# Shaping a minibinder for an IraD/Gp25-like protein

The target is an IraD/Gp25-like domain-containing protein. Its binding site runs from a loop into a helix and takes in a neighboring strand.

Target sequence: MDRETGAVLTGWPAVLQSIGVILTTPIGSRVMRREFGSVLPELVDRPLNSSTILAIYAASADAIARWEPRFTMNGAEVAGVNAQGRIWLIIRGTYDGNPVSGEVAL

Starting minibinder, 81 residues: MWEEIKRKAKELDGKLPKEALRLAAEIKILQNRLGRKRREARGGSPRIEREIREIKRELRRLVRRFRRVIREAFRERARNQ

A model of the two together, with the target as the first chain:
Amino acid sequence: MDRETGAVLTGWPAVLQSIGVILTTPIGSRVMRREFGSVLPELVDRPLNSSTILAIYAASADAIARWEPRFTMNGAEVAGVNAQGRIWLIIRGTYDGNPVSGEVAL
Amino acid sequence: MWEEIKRKAKELDGKLPKEALRLAAEIKILQNRLGRKRREARGGSPRIEREIREIKRELRRLVRRFRRVIREAFRERARNQ
């Protein structure tokens, strides 16, 4: 949905946006919600080897389960690095009983 | 099981096959779900216990597949003298 009009996102797009915020917000960075976020911002500066990818998967699963219960995650894949140098994470799962997938730039 | 996955990553010089990494994500997610279900199972609910058995069955399947992928990766490495 178009954010420039002030319209509130609903459904899977809103949940995917929430997931993006969760994964890219450093824990302790919000004044009102110090526990909110993930440890992913600490991981993305490391070399993208299997150990870092495994840490990304674990941190993503933990943060999403804690902060976005509307989405039930069942898979993830680091697809690479985008043109801006950010890690491209694909997540898969179910929302409202339906299979969904989305992409998050970390 | 997560420690085994991390150990195998180190043994392959941080180069796990792509399928092994995908399986690792699925295994981690399912292990987390199993932990949550076990905490909910206090009190002996038959439905939760059935869900736990189903999660364990799927987890065993994923782990067998992960180990198979890893064995193949080690065999490929050994052939590349």

On the target, Asn49 lies in the loop, Ser50 through Ala65 along the helix, and Thr72 through Glu77 in the strand. All structures and outcomes here are computed predictions, unverified by measurement. Each step alters the parent sequence, meaning the best design so far, and is compared with it.

## Along the target's helix and strand

Problem: Step 1 combines I5F and L16A. Binder Ile5, in helix 1, rests on target Leu54, while binder Leu16, in a loop, touches target Ser50 and makes a backbone hydrogen bond to it. In which direction does the pair push predicted binding?

Solution: Sharply downward. No reliable bound arrangement emerges. Phenylalanine may crowd its neighbors or alanine may leave a gap, but the effects cannot be separated.

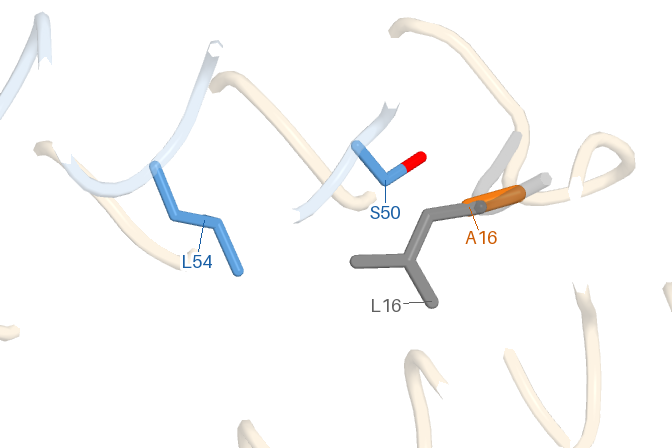
L16A overlaid on the parent pose, with the old side chain gray, the new one orange, and target Ser50 and Leu54 blue. Each close-up shows one of several predicted models, with close polar atoms joined by dashes; a bond that most other predictions lack is treated as absent in the text.

Problem: Step 2 makes L21I in binder helix 2, where Leu21 nestles against target Ser50, Ile53 and Leu54. Gain, loss or no change?

Solution: A large predicted loss, with the binder's placement uncertain. Isoleucine is as big as leucine but branches nearer the backbone, so shape probably matters here.

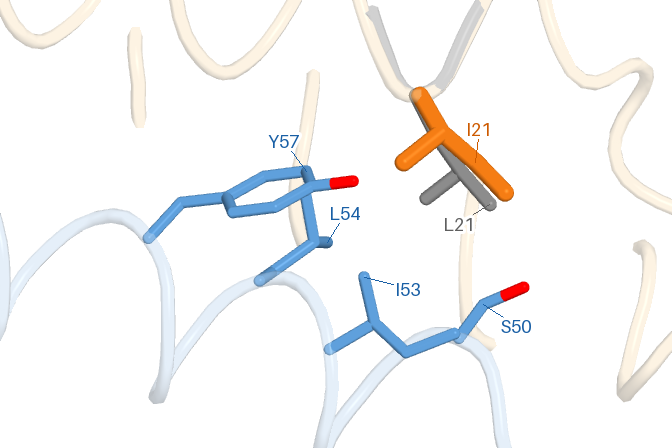
L21I on the parent pose, beside target Ser50, Ile53, Leu54 and Tyr57.

Problem: Step 3 pairs A24V with I29Q in helix 2. Binder Ala24 grazes target Leu54, and binder Ile29 lies across target Met73, Asn74 and Gly75. Does this version improve on the parent sequence?

Solution: No, predicted binding declines steeply, and the new contacts are unclear. Added bulk at position 24 or a polar amide against the strand could be responsible.

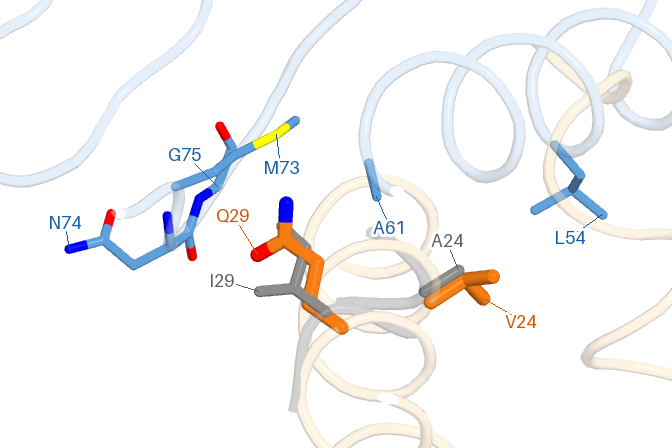
A24V and I29Q on the parent pose, near target Leu54, Ala61 and Met73 through Gly75.

Problem: Step 4 makes G14Q in the binder's loop, where Gly14 uses its backbone to hydrogen-bond with target Ser50. Which way does modelled binding move?

Solution: Far downward, with no dependable pose. Glutamine's long, neutral side chain may sit poorly at the start of the target helix, though no contacts confirm this.

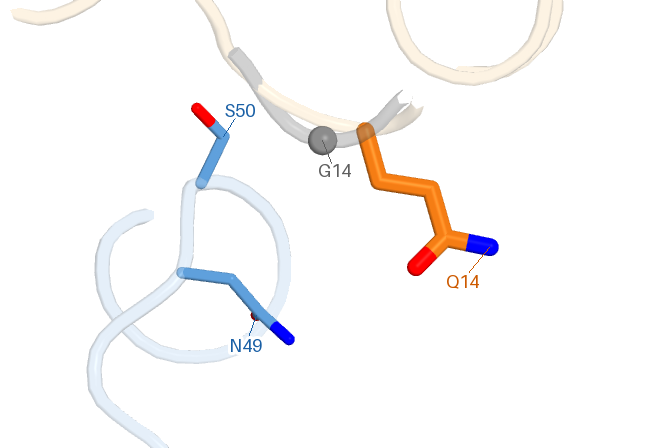
G14Q on the parent pose, beside target Asn49 and Ser50.

Problem: Step 5 makes N32R in binder helix 2, where Asn32 hydrogen-bonds to target Asp62. Is that a gain, a loss or neither?

Solution: A large predicted loss, and the model cannot place the binder reliably. Arginine complements aspartate's charge, but may be too long for a spot that asparagine already reaches.

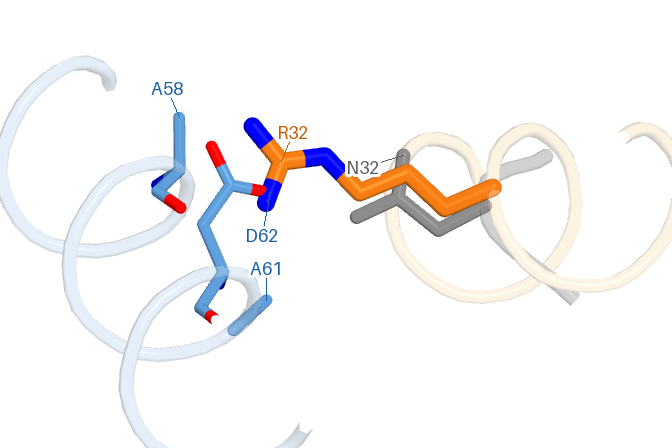
N32R on the parent pose, near target Ala58, Ala61 and Asp62.

Problem: Step 6 combines I5V and I29V. These binder isoleucines touch target Leu54 and the target strand, respectively. Has binding improved over the parent sequence?

Solution: No, it is predicted to fall heavily, leaving no trustworthy pose. Each valine is one carbon smaller, which may loosen packing at either site or both.

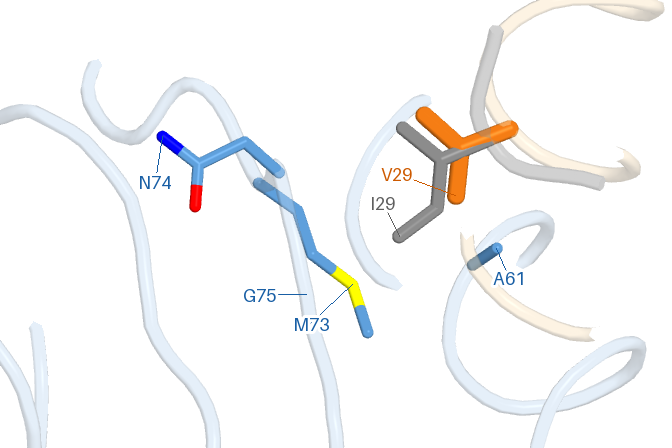
I29V on the parent pose, beside target Ala61 and Met73 through Gly75.

Problem: Step 7 joins G14N with I29Q. Binder Gly14 hydrogen-bonds to target Ser50, and binder Ile29 covers the target strand. In which direction do these changes push predicted binding?

Solution: Strongly downward, with the interface unresolved. I29Q also features in step 3, which makes it a suspect, but neither step isolates it.

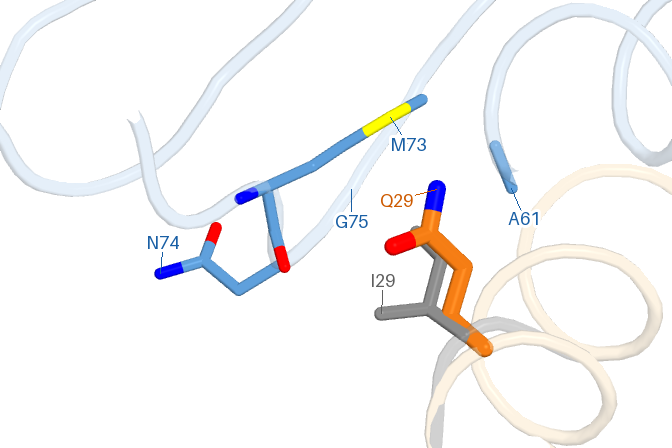
I29Q on the parent pose, near target Ala61 and Met73 through Gly75.

## Around target Ser50, Ser51 and Leu54

Problem: Step 8 makes A9I and K18R. Binder Ala9, in helix 1, brushes target Ser50, Ser51 and Leu54, while binder Lys18, in helix 2, has no lasting target contact. Gain, loss or no change?

Solution: A large predicted loss, without a clear binding mode. Crowding at position 9 is plausible, although K18R may contribute.

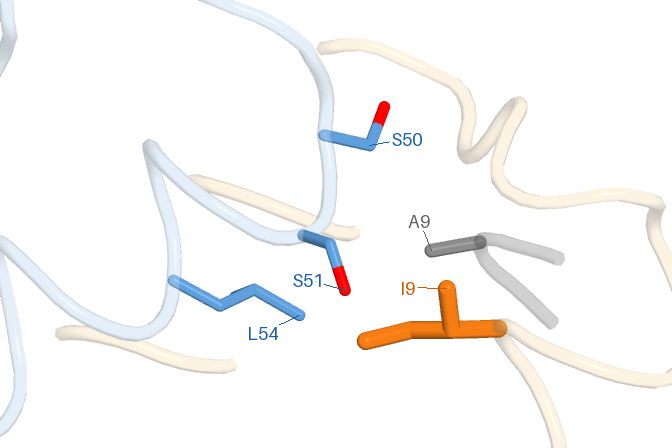
A9I beside target Ser50, Ser51 and Leu54.

Problem: Step 9 makes A9L alone, replacing the same lightly touching binder alanine. Does this version bind better than the parent sequence?

Solution: No, expected binding is much weaker, and the pose is again doubtful. This time position 9 is isolated, suggesting little room there for a bulky side chain.

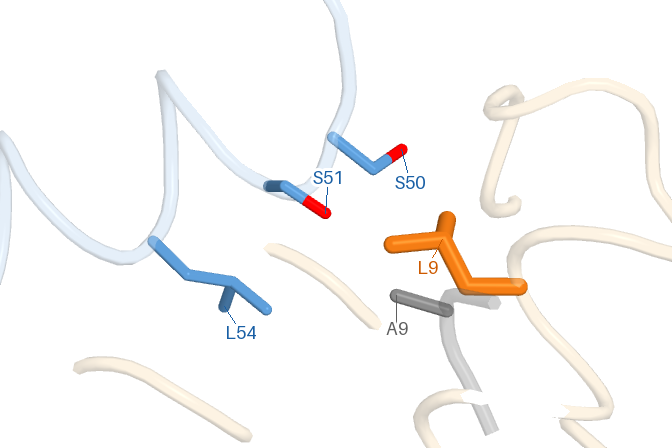
A9L on the parent pose, beside target Ser50, Ser51 and Leu54.

## The strand and its surroundings

Problem: Step 10 combines L16Q and R33D. Binder Leu16 sits against target Ser50, and binder Arg33, in helix 2, hydrogen-bonds to the backbone of target Met73. Where does predicted binding go?

Solution: Far downward, with no convincing complex. Aspartate cannot donate a side-chain hydrogen bond as arginine does, and glutamine is more polar than leucine. Either could matter.

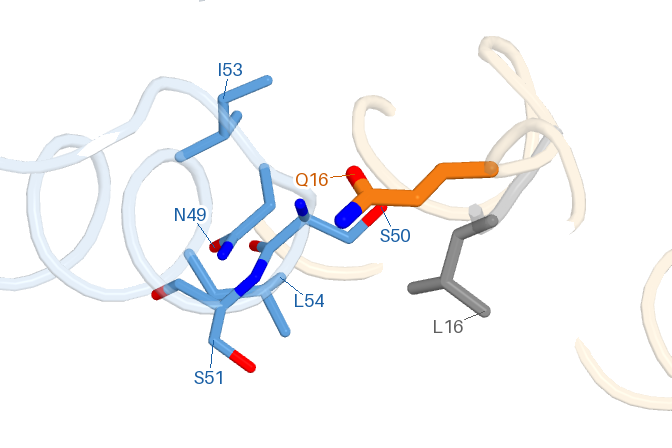
L16Q on the parent pose, near target Asn49, Ser50, Ser51, Ile53 and Leu54.

Problem: Step 11 makes K28Q and I29Y in helix 2. Binder Lys28 leans on target Ala58, while binder Ile29 meets the target strand. Do they bring a gain, a loss or no change?

Solution: A large predicted loss, and the new contacts cannot be trusted. A ring at position 29 may fit the strand poorly, but the role of K28Q is unknown.

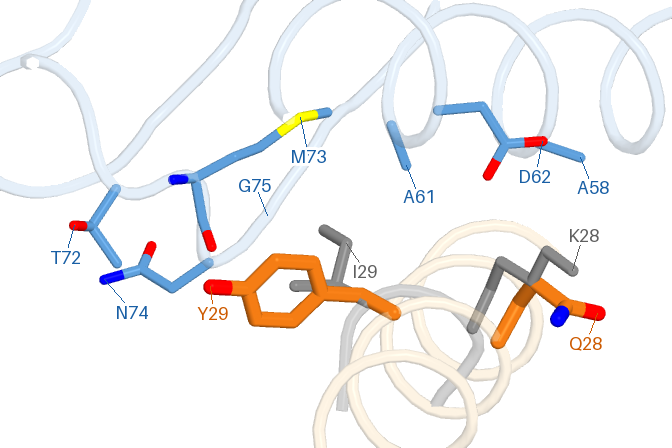
K28Q and I29Y on the parent pose, near target Ala58, Ala61, Asp62 and Thr72 through Gly75.

Problem: Step 12 makes A25S in binder helix 2, where Ala25 tucks against target Tyr57 and Ala76. Is binding improved relative to the parent sequence?

Solution: No, predicted binding declines. Binder Ser25 keeps both contacts and adds a hydrogen bond to the backbone of target Ala76, so contacts alone do not explain the result. Burying a hydroxyl may cost more than the bond repays.

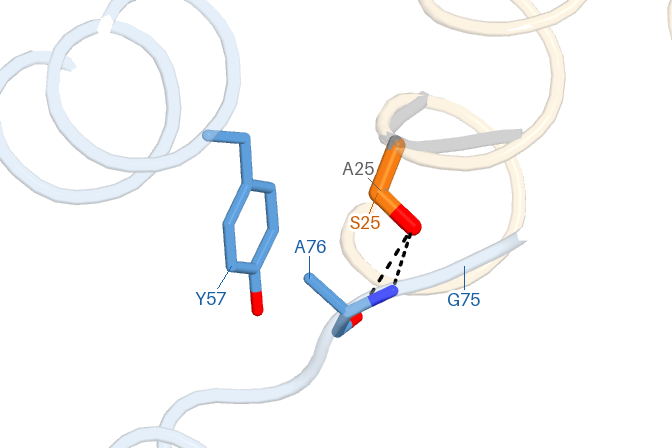
A25S beside target Tyr57, Gly75 and Ala76.

Problem: Step 13 pairs I5G with I29T, replacing the binder side chains that meet target Leu54 and the strand. In which direction is modelled binding pushed?

Solution: Steeply downward, with no settled placement. Both changes remove nonpolar surface, and glycine may also destabilize helix 1, but their shares are unknown.

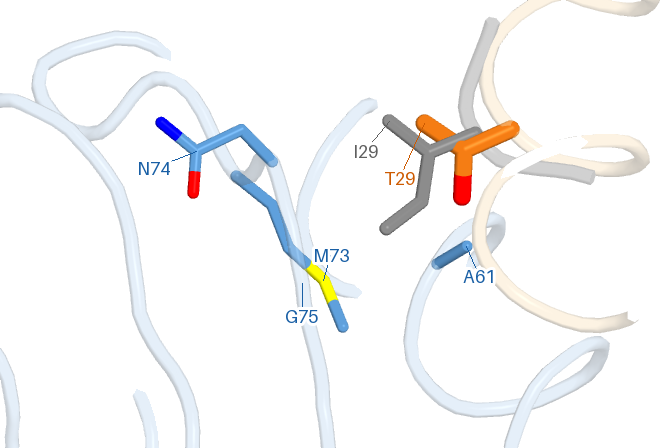
I29T on the parent pose, near target Ala61 and Met73 through Gly75.

## The target helix and the loop before it

Problem: Step 14 makes A9P, where binder Ala9 skims target Ser50, Ser51 and Leu54. Gain, loss or no change?

Solution: A large predicted loss, with the bound geometry uncertain. Proline lacks the backbone hydrogen that helices rely on, so it may distort helix 1.

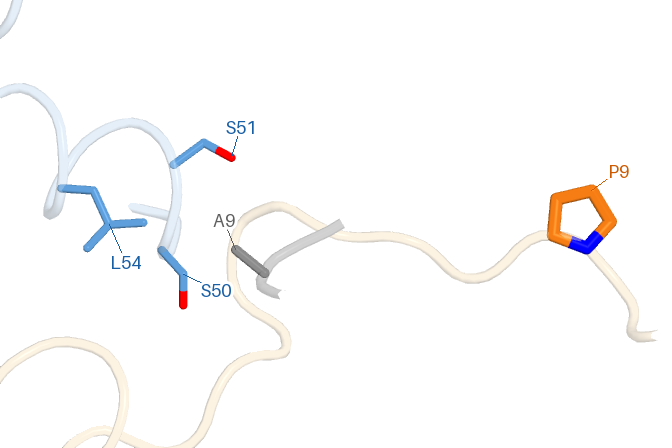
A9P on the parent pose, beside target Ser50, Ser51 and Leu54.

Problem: Step 15 combines K15E and K28Y. Binder Lys15, in the loop, just reaches target Ser50, and binder Lys28 rests on target Ala58. Does this version improve on the parent sequence?

Solution: Yes, predicted binding improves, and both changes enter the parent sequence. Binder Tyr28 spreads over target Ala58, Ala61 and Asp62 and hydrogen-bonds to Asp62, while binder Glu15 only grazes target Ser50. The small alanines plausibly offer the ring a flat surface, though K15E may also help.

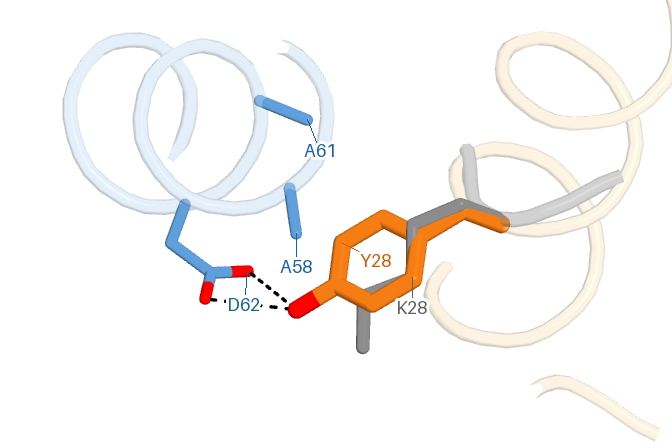
K28Y beside target Ala58, Ala61 and Asp62.

Problem: Step 16 adds G14D to the new parent sequence, in which binder Gly14 holds target Ser50 through backbone hydrogen bonds. Which way does this push predicted binding?

Solution: Strongly upward, and the change is kept. Binder Asp14 preserves those bonds, touches target Asn49, and hydrogen-bonds to both the backbone and side chain of target Ser51. Its short, negatively charged side chain probably caps the start of the target helix, where backbone NH groups lack partners. The longer, neutral glutamine of step 4 would be less suited to that job.

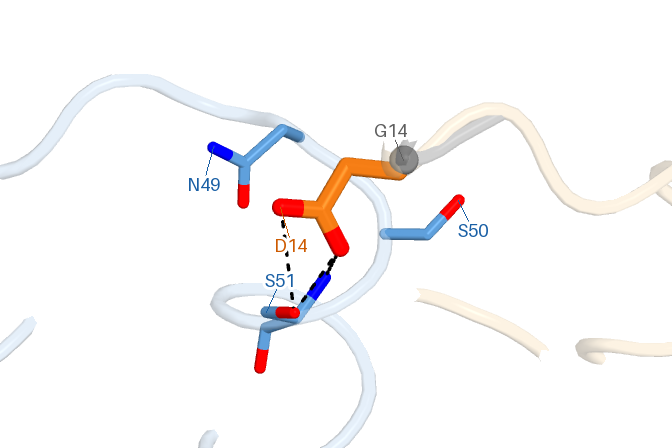
G14D beside target Asn49, Ser50 and Ser51.

## The whole interface

The best design carries G14D, K15E and K28Y, and is predicted to bind far better than the start, with a confidently modelled interface.

Final sequence: MWEEIKRKAKELDDELPKEALRLAAEIYILQNRLGRKRREARGGSPRIEREIREIKRELRRLVRRFRRVIREAFRERARNQ

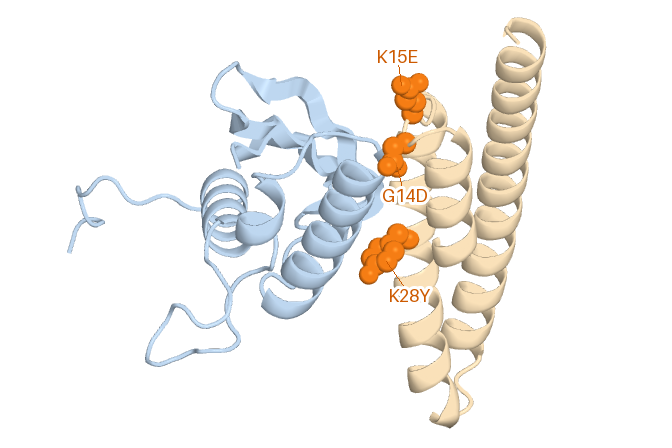
The final complex, with the target pale blue, the binder pale orange, and side chains that differ from the start as orange spheres.

At the start of the target helix, the predictions favor aspartate at binder position 14, bonding to target Ser51 while the backbones of binder Asp14 and Leu16 hold target Ser50. Along the helix, they favor closely fitting nonpolar side chains: binder Trp2, Ile5 and Leu21 around target Leu54, and binder Ala25 against target Tyr57. Trp2 is never varied, so its case rests on contacts alone.

Farther along, the favored design has binder Tyr28 covering target Ala58 and Ala61, and joining binder Asn32 in hydrogen-bonding to target Asp62. That tyrosine is tested only alongside K15E. On the strand, binder Ile29 supplies packing and binder Arg33 bonds to the backbone of target Met73. Every variant replacing either fares much worse, though always with a second change present.

The clearest things to avoid in the binder are leucine or proline at position 9, glutamine at 14, isoleucine at 21, serine at 25 and arginine at 32. Overall, the predictions favor preserving the shape of the nonpolar center and adding hydrogen bonds at its edges, using side chains of suitable reach.